Interviewer: The target is a DUF4352 domain-containing protein from Varibaculum: MRQADSRGGKAAAGDSKKSEKNADNSKLAIGKAVTLDNGLQVSVDSKTEKTDQVGDKYLLVTVTYINTGSEPVDYNEFDWKQTSDSGNMKDPEIPALDEEPLGDGSLKADGTVTGIVPVKPDAASISYFGNIIDKEAAATWLLK

The starting nanobody, numbered sequentially, is: EVQLVESGGGLVQAGGSLRLSCVASGIIFDFDYMAWYRQPPGNERDWVATIRDGKPYYADSVKGRFTVSRDNAKNTLYLQMNSLEPEDTATYYCWDRDRRIWGQGTLVTVSS

Here is the predicted structure of the unmutated complex.
């Protein structure tokens, strides 16, 4: 008898009609983390409403990467996408704010980075698409 | 396919001036929201200035020194940069919000 994947249940492992058994990362609550097959842990930590300097409103989503793997991993704010109630998926917003966004860079083994991913104030969810190889979100967090 | 192309960057002494241009290629549309951002070497993107519905807005660090303007007939956004400081050294990017596109950037280096 085979137990669930010992590496945190990500789709990269497990077995048996594989597909949907590992998909419960599709409706995570804020505060939850996922661990990817390469040892990268990613979480959506909080959200904060903000009005930018030209008067537009945003939801600033705080995300954290913790690299528990053995190799450097890249991070990029544009690996994240927001989805509206109607199902439109878009890149993060670019507000007129002094707050630094997540940006991009390389995270060494045992490293941590936390940053802001701005989205529309009415975004229904935010999804992580790290490593462009797959067209499928690694995880999705509900923002409503 | 619309592209934004920045130009006018270069090396300048502290206290000097440069004017950056961002030319939009392709079909002419209303450009209701365009902006300048900059990325200093090794640092994150900073907001610099926005023109929205004809009104300019500025980050505190550039107020009084930089002026954003637009020539709709030429599909060109400008950034006039005066009284440049070494801290203004960055790659400057043009952003069009409606099309969600960036230019490729133009490097500004301000030496002391």
């Amino acid at each position: 008898m085979r137990q669930a994947d010992s590496r945190g249940g990500k789709a990269a492992a497990g077995d048996s009609k594989k597909s949907e058994k590992n998909a419960d990362n599709s409706k995570l609550a804020i505060g939850k983390a996922v661990t990817l097959d390469n040892g990268l842990q990613v979480s959506v930590d909080s959200k904060t409403e903000k009005t930018d300097q030209v008067g537009d409103k945003y939801l600033l989503v705080t995300v954290t990467y913790i690299n528990t793997g053995s190799e450097p991993v890249d991070y990029n704010e544009f690996d994240w996408k927001q989805t509206s109630d109607s199902g439109n998926m878009k890149d993060p917003e670019i507000p007129a704010l002094d707050e630094e966004p997540l940006g991009d860079g390389s995270l060494k083994a045992d490293g941590t980075v936390t940053g802001i991913v701005p989205v529309k104030p009415d975004a229904a969810s935010i999804s992580y698409f790290g490593n462009i190889i797959d067209k499928e979100a690694a995880a999705t967090w509900l923002l409503k | 396919e619309v592209q934004l192309v920045e130009s006018g960057g270069g090396l300048v002494q502290a206290g000097g001036s440069l004017r950056l241009s961002c030319v939009a290629s392709g079909i002419i549309f209303d450009f209701d929201y365009m902006a300048w951002y900059r990325q200093p070497p090794g640092n994150e993107r900073d907001w610099v200035a926005t023109i929205r519905d004809g009104k300019p807005y500025y980050a505190d660090s550039v107020k009084g020194r930089f002026t954003v303007s637009r020539d709709n007939a030429k599909n060109t956004l400008y950034l006039q940069m005066n009284s440049l400081e070494p801290e203004d050294t960055a790659t400057y990017y043009c952003w069009d919000r409606d099309r969600r596109i960036w230019g490729q950037g133009t490097l500004v280096t301000v030496s002391s």

Designer: Every structure and binding effect here is a computational prediction, not a measurement.

Interviewer: So if I introduce Thr50Met + Trp95Ile into the binder, does binding go down?

Designer: Yes, predicted binding drops sharply, and no reliable pose emerges. Thr50 in CDR2 originally rests against target Val54, and Trp95 in CDR3 against target Ile94. Crowding the first contact or shrinking the second could be responsible.

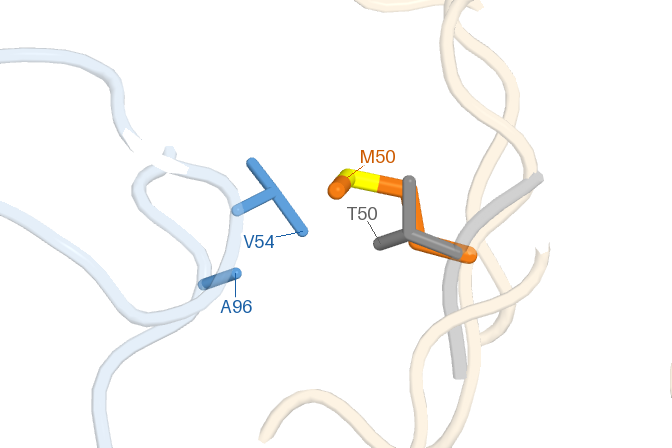
Thr50Met overlaid on the earlier pose near target Val54 and Ala96, with the old side chain gray, the new orange and target residues blue. The close-ups each come from a single predicted structure, whose polar contacts are dashed; the text goes by what most predictions agree on, which may be fewer bonds.

Interviewer: What's the binding verdict on Tyr33Phe + Tyr58Leu?

Designer: Unfavorable: much weaker predicted binding, with no dependable pose. In the incumbent, our best design so far, CDR1's Tyr33 touches target Val54, while binder Tyr58 makes no lasting contact. Losing a hydroxyl or disturbing CDR2 might matter.

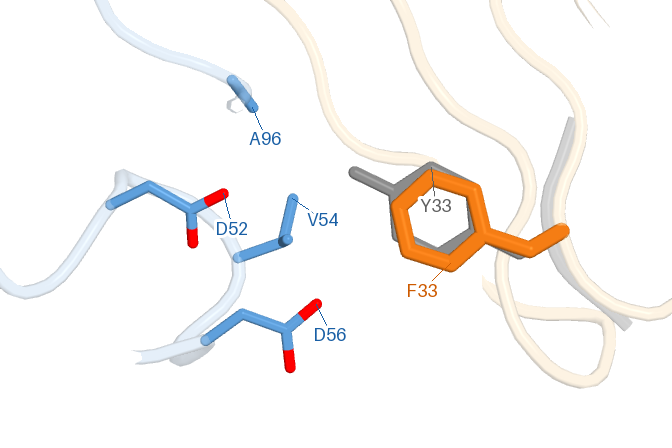
Tyr33Phe near target Val54 and Asp56.

Interviewer: How is the thermodynamic favorability of binding affected by Tyr33Trp?

Designer: It goes down steeply in the prediction, and the pose becomes uncertain. Tryptophan is still aromatic, but its larger ring system may not fit where tyrosine meets target Val54.

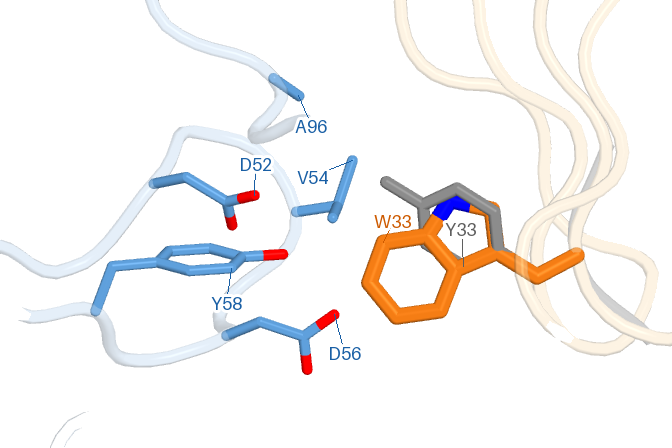
Tyr33Trp overlaid on the earlier pose near target Val54 and Asp56.

Interviewer: Briefly: Thr50Ala + Arg52Lys and binding?

Designer: Predicted to impair it badly, leaving no credible pose. Arg52 in CDR2 hydrogen-bonds to the target's Val54 backbone and forms a salt bridge with its Asp56. Lysine keeps the charge, while alanine trims Thr50's contact surface, but their effects can't be separated.

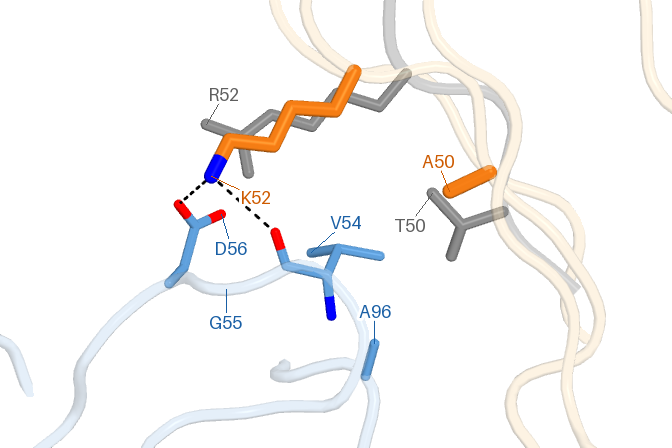
Arg52Lys and Thr50Ala near target Val54 and Asp56.

Interviewer: After Arg52Thr + Arg100Leu, does binding to the target go down?

Designer: Yes, it is predicted to fall heavily, with no settled pose. Threonine cannot replace the salt bridge to target Asp56. Leucine gives up the side chain of CDR3's Arg100, a residue that pairs with target Glu93 and hydrogen-bonds to the target backbone at Asp91 and Pro92.

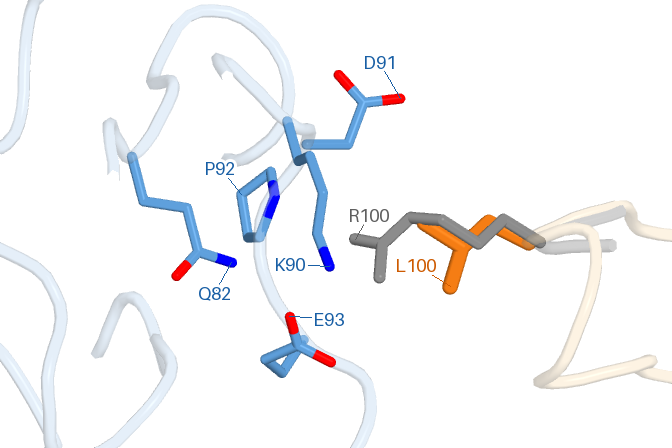
Arg100Leu overlaid on the earlier pose near target Asp91, Pro92 and Glu93.

Interviewer: If I introduce Tyr33Ile + Arg52Lys, does binding go down?

Designer: Yes, the modelled drop is large and the pose unreliable. Both binder positions contact target Val54. Branched isoleucine may be a poor substitute for a flat ring, though it isn't tested alone.

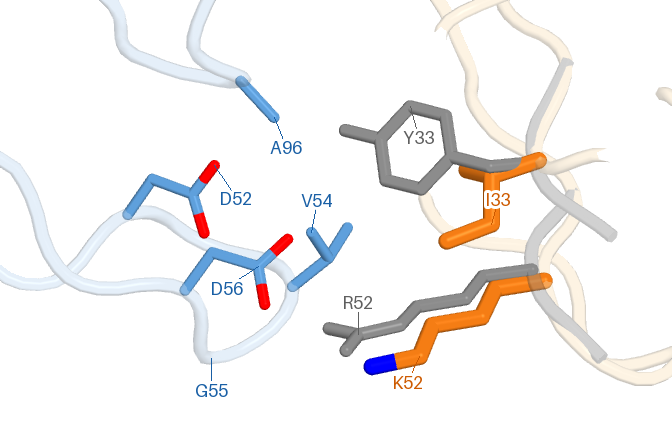
Arg52Lys and Tyr33Ile overlaid on the earlier pose near target Val54 and Asp56.

Interviewer: What's the verdict on Arg100Lys?

Designer: Indifferent: no real change in predicted binding, so the incumbent stays. Lysine only grazes target Glu93, losing the salt bridge and backbone hydrogen bonds. It also no longer sits close to the target's positive Lys90, so relieved repulsion may offset those losses.

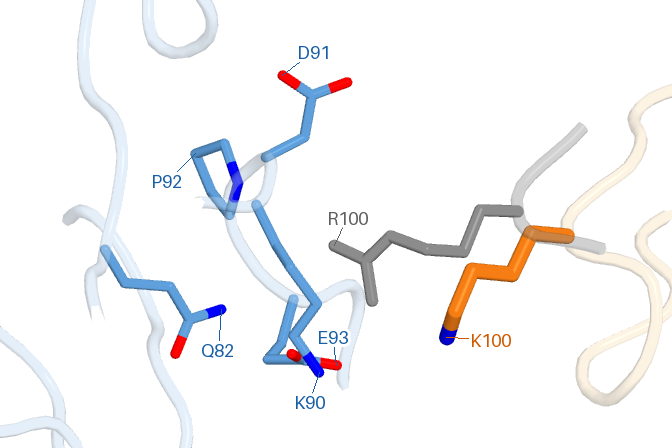
Arg100Lys near target Lys90, Pro92 and Glu93.

Interviewer: How does Tyr57Thr affect the favorability of binding?

Designer: It goes down greatly in the prediction, with no trustworthy pose. Tyr57 in CDR2 is another residue lying against target Val54, and little threonine probably cannot cover the same surface.

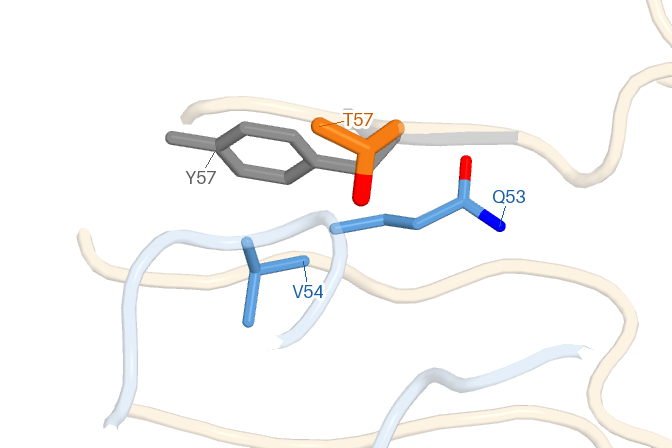
Tyr57Thr overlaid on the earlier pose near target Gln53 and Val54.

Interviewer: Briefly: Arg52Lys + Ala59Lys?

Designer: They improve predicted binding, and this becomes the incumbent. Lys52 keeps the bonds to the target's Val54 backbone and Asp56, and adds packing against Val54. In CDR2, Ala59 had no steady contact, whereas Lys59 forms a salt bridge with target Asp98. An unfavorable approach between binder Asp46 and target Glu100 also disappears.

Positive charge suits this acidic surface, but neither mutation earns the credit alone. Since Lys52 is tolerated here, its earlier partners look the likelier culprits.

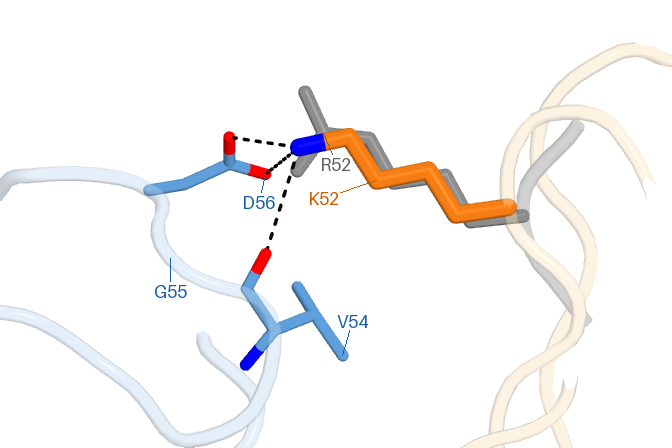
Arg52Lys near target Val54 and Asp56.

Interviewer: After Thr50Ile, does binding go down?

Designer: Yes, predicted binding weakens. Isoleucine still touches target Val54, but the binder's framework suffers: Tyr37 loses its hydrogen bond to the target's Pro95 backbone, and Arg45 loses its salt bridge to target Glu77 and its packing against Ile94. The extra bulk may shift the whole binder.

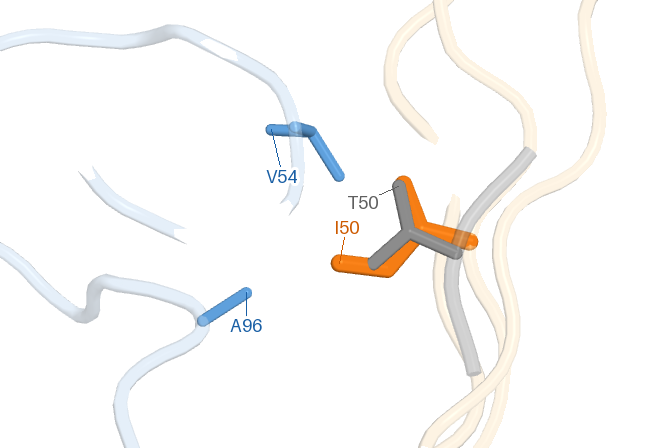
Thr50Ile near target Val54 and Ala96.

Interviewer: So if I introduce Thr50Trp, does binding go down?

Designer: Yes, it drops sharply in the prediction, and no convincing pose remains. The space beside target Val54 seems to suit threonine and leave little room for anything larger.

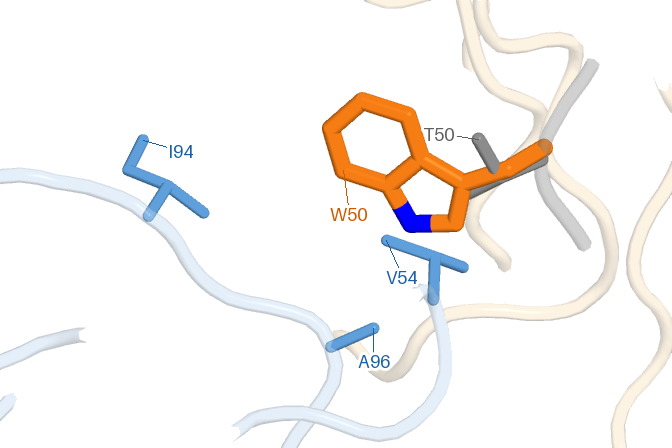
Thr50Trp near target Val54, Ile94 and Ala96.

Interviewer: What's the binding verdict on Arg97Tyr?

Designer: Unfavorable: weaker predicted binding. Arg97 in CDR3 forms a salt bridge with target Asp56, whereas tyrosine merely brushes target Ile94 and Ala96. Binder Tyr33 gains a hydrogen bond to Asp56, apparently too little compensation.

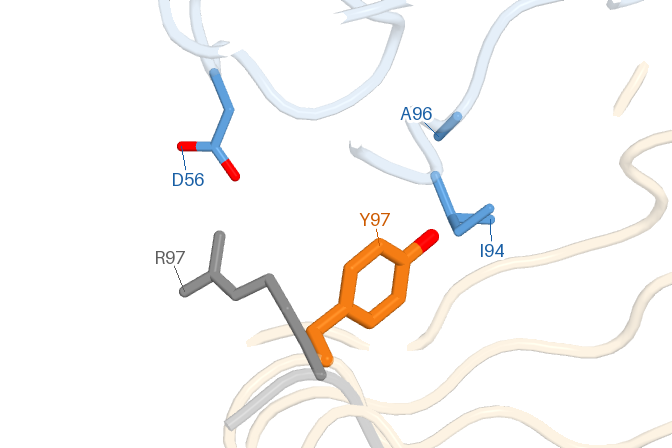
Arg97Tyr near target Asp56, Ile94 and Ala96.

Interviewer: How is favorability affected by Tyr57Val + Arg100Phe?

Designer: It goes down steeply in the prediction, without a dependable pose. Valine removes the ring against target Val54, and phenylalanine removes the charge facing target Glu93. The earlier threonine result makes position 57 suspect, but phenylalanine's own effect is unknown.

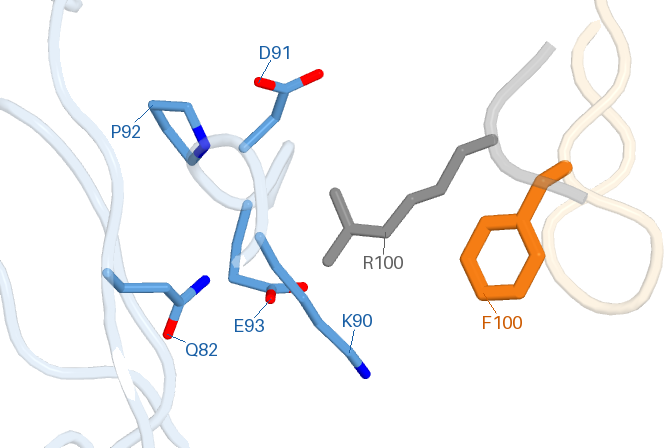
Arg100Phe near target Lys90, Pro92 and Glu93.

Interviewer: Briefly: Tyr33Leu + Tyr57Glu?

Designer: They severely impair predicted binding, and the pose is unresolved. Both rings against target Val54 go at once, and glutamate brings negative charge toward an already acidic region.

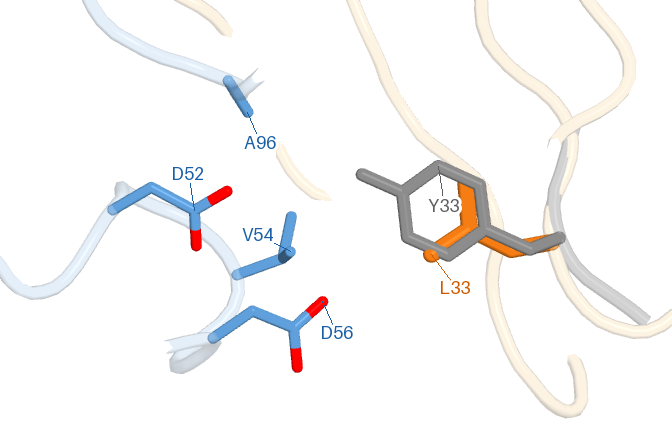
Tyr33Leu overlaid on the earlier pose near target Val54 and Asp56.

Interviewer: After Tyr57Arg + Arg97Asp, does binding go down?

Designer: Yes, predicted binding falls heavily, with no reliable pose. Arginine replaces a ring contacting target Val54, while aspartate could turn attraction to target Asp56 into repulsion. Either might be enough.

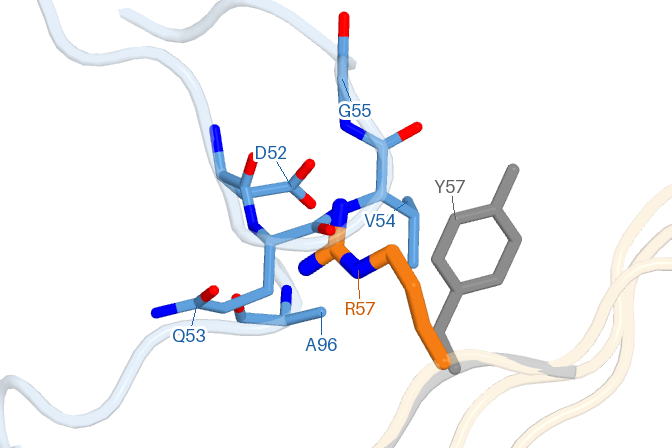
Tyr57Arg overlaid on the earlier pose near target Gln53 and Val54.

Interviewer: If I introduce Tyr57His, does binding go down?

Designer: Yes, the predicted drop is large. Histidine still touches target Val54 and even adds a hydrogen bond to the target's Gln53 backbone. However, binder Arg45 loses contact with target Pro101, and binder Arg97 approaches the target's like-charged Lys120. These shifts don't clearly explain so large a loss.

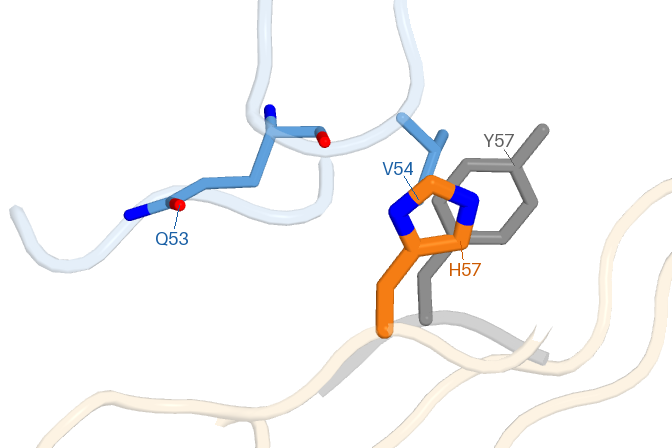
Tyr57His near target Gln53 and Val54.

Interviewer: What's the verdict on Arg100Tyr?

Designer: Favorable: stronger predicted binding, and a new incumbent. Tyrosine gives up the salt bridge to target Glu93 and the hydrogen bond to Asp91's backbone, but keeps the one to Pro92 and packs against target Asp91 and Ile94. Repulsion from target Lys90 is gone too. Lysine also avoided that repulsion without a gain, so the ring's packing probably matters.

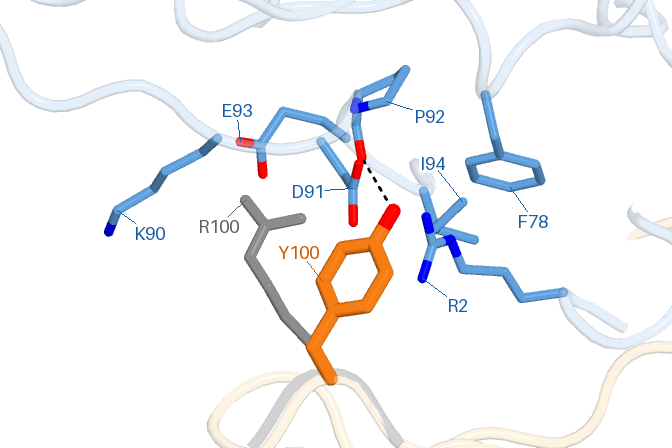
Arg100Tyr near target Asp91, Pro92 and Ile94.

Interviewer: How does Asp53Asn affect the favorability of binding?

Designer: It goes down greatly in the prediction. Neither side chain at this CDR2 position steadily contacts the target, and binder Tyr33 gains a hydrogen bond to target Asp56. The contacts don't explain the loss; perhaps aspartate supports the loop's shape.

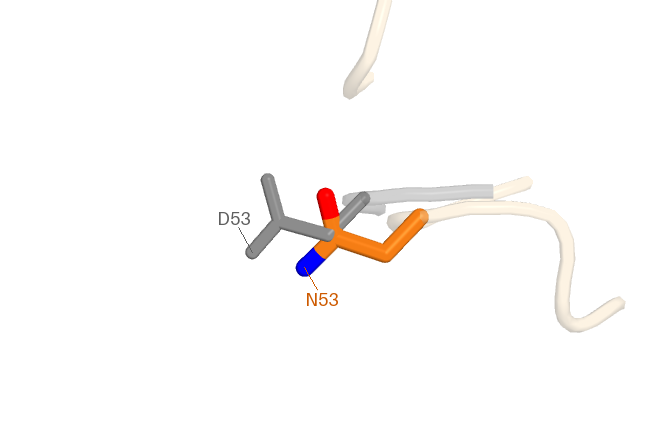
Asp53Asn, with no target residue close enough to be drawn.

Interviewer: Which design is best overall?

Designer: The one carrying Arg52Lys + Ala59Lys + Arg100Tyr, with a confidently modelled interface and far better predicted binding than the start: EVQLVESGGGLVQAGGSLRLSCVASGIIFDFDYMAWYRQPPGNERDWVATIKDGKPYYKDSVKGRFTVSRDNAKNTLYLQMNSLEPEDTATYYCWDRDRYIWGQGTLVTVSS

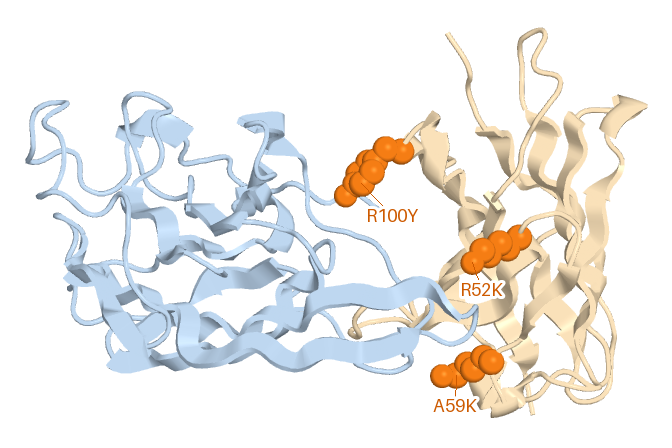
The whole final complex, with the target pale blue, the binder pale orange and side chains differing from the start as orange spheres.

Interviewer: What does this target want from a binder?

Designer: The predictions favor close packing around two hydrophobic target residues. Val54 is surrounded by binder Tyr33, Thr50, Lys52 and Tyr57. Ile94 is covered by binder Tyr37, Arg45, Trp95, Tyr100 and Trp102, although most of that group is never varied alone.

Around those patches, they favor positive side chains facing the target's acids: Lys52 and Arg97 at Asp56, Lys59 at Asp98, and Arg45 at Glu77. Binder position 100 does better with tyrosine than with a positive charge, even at the cost of a salt bridge.

They disfavor replacing binder Tyr33 or Tyr57, enlarging Thr50, removing Arg97's charge, or swapping Asp53 for asparagine, even though it makes no steady contact with the target.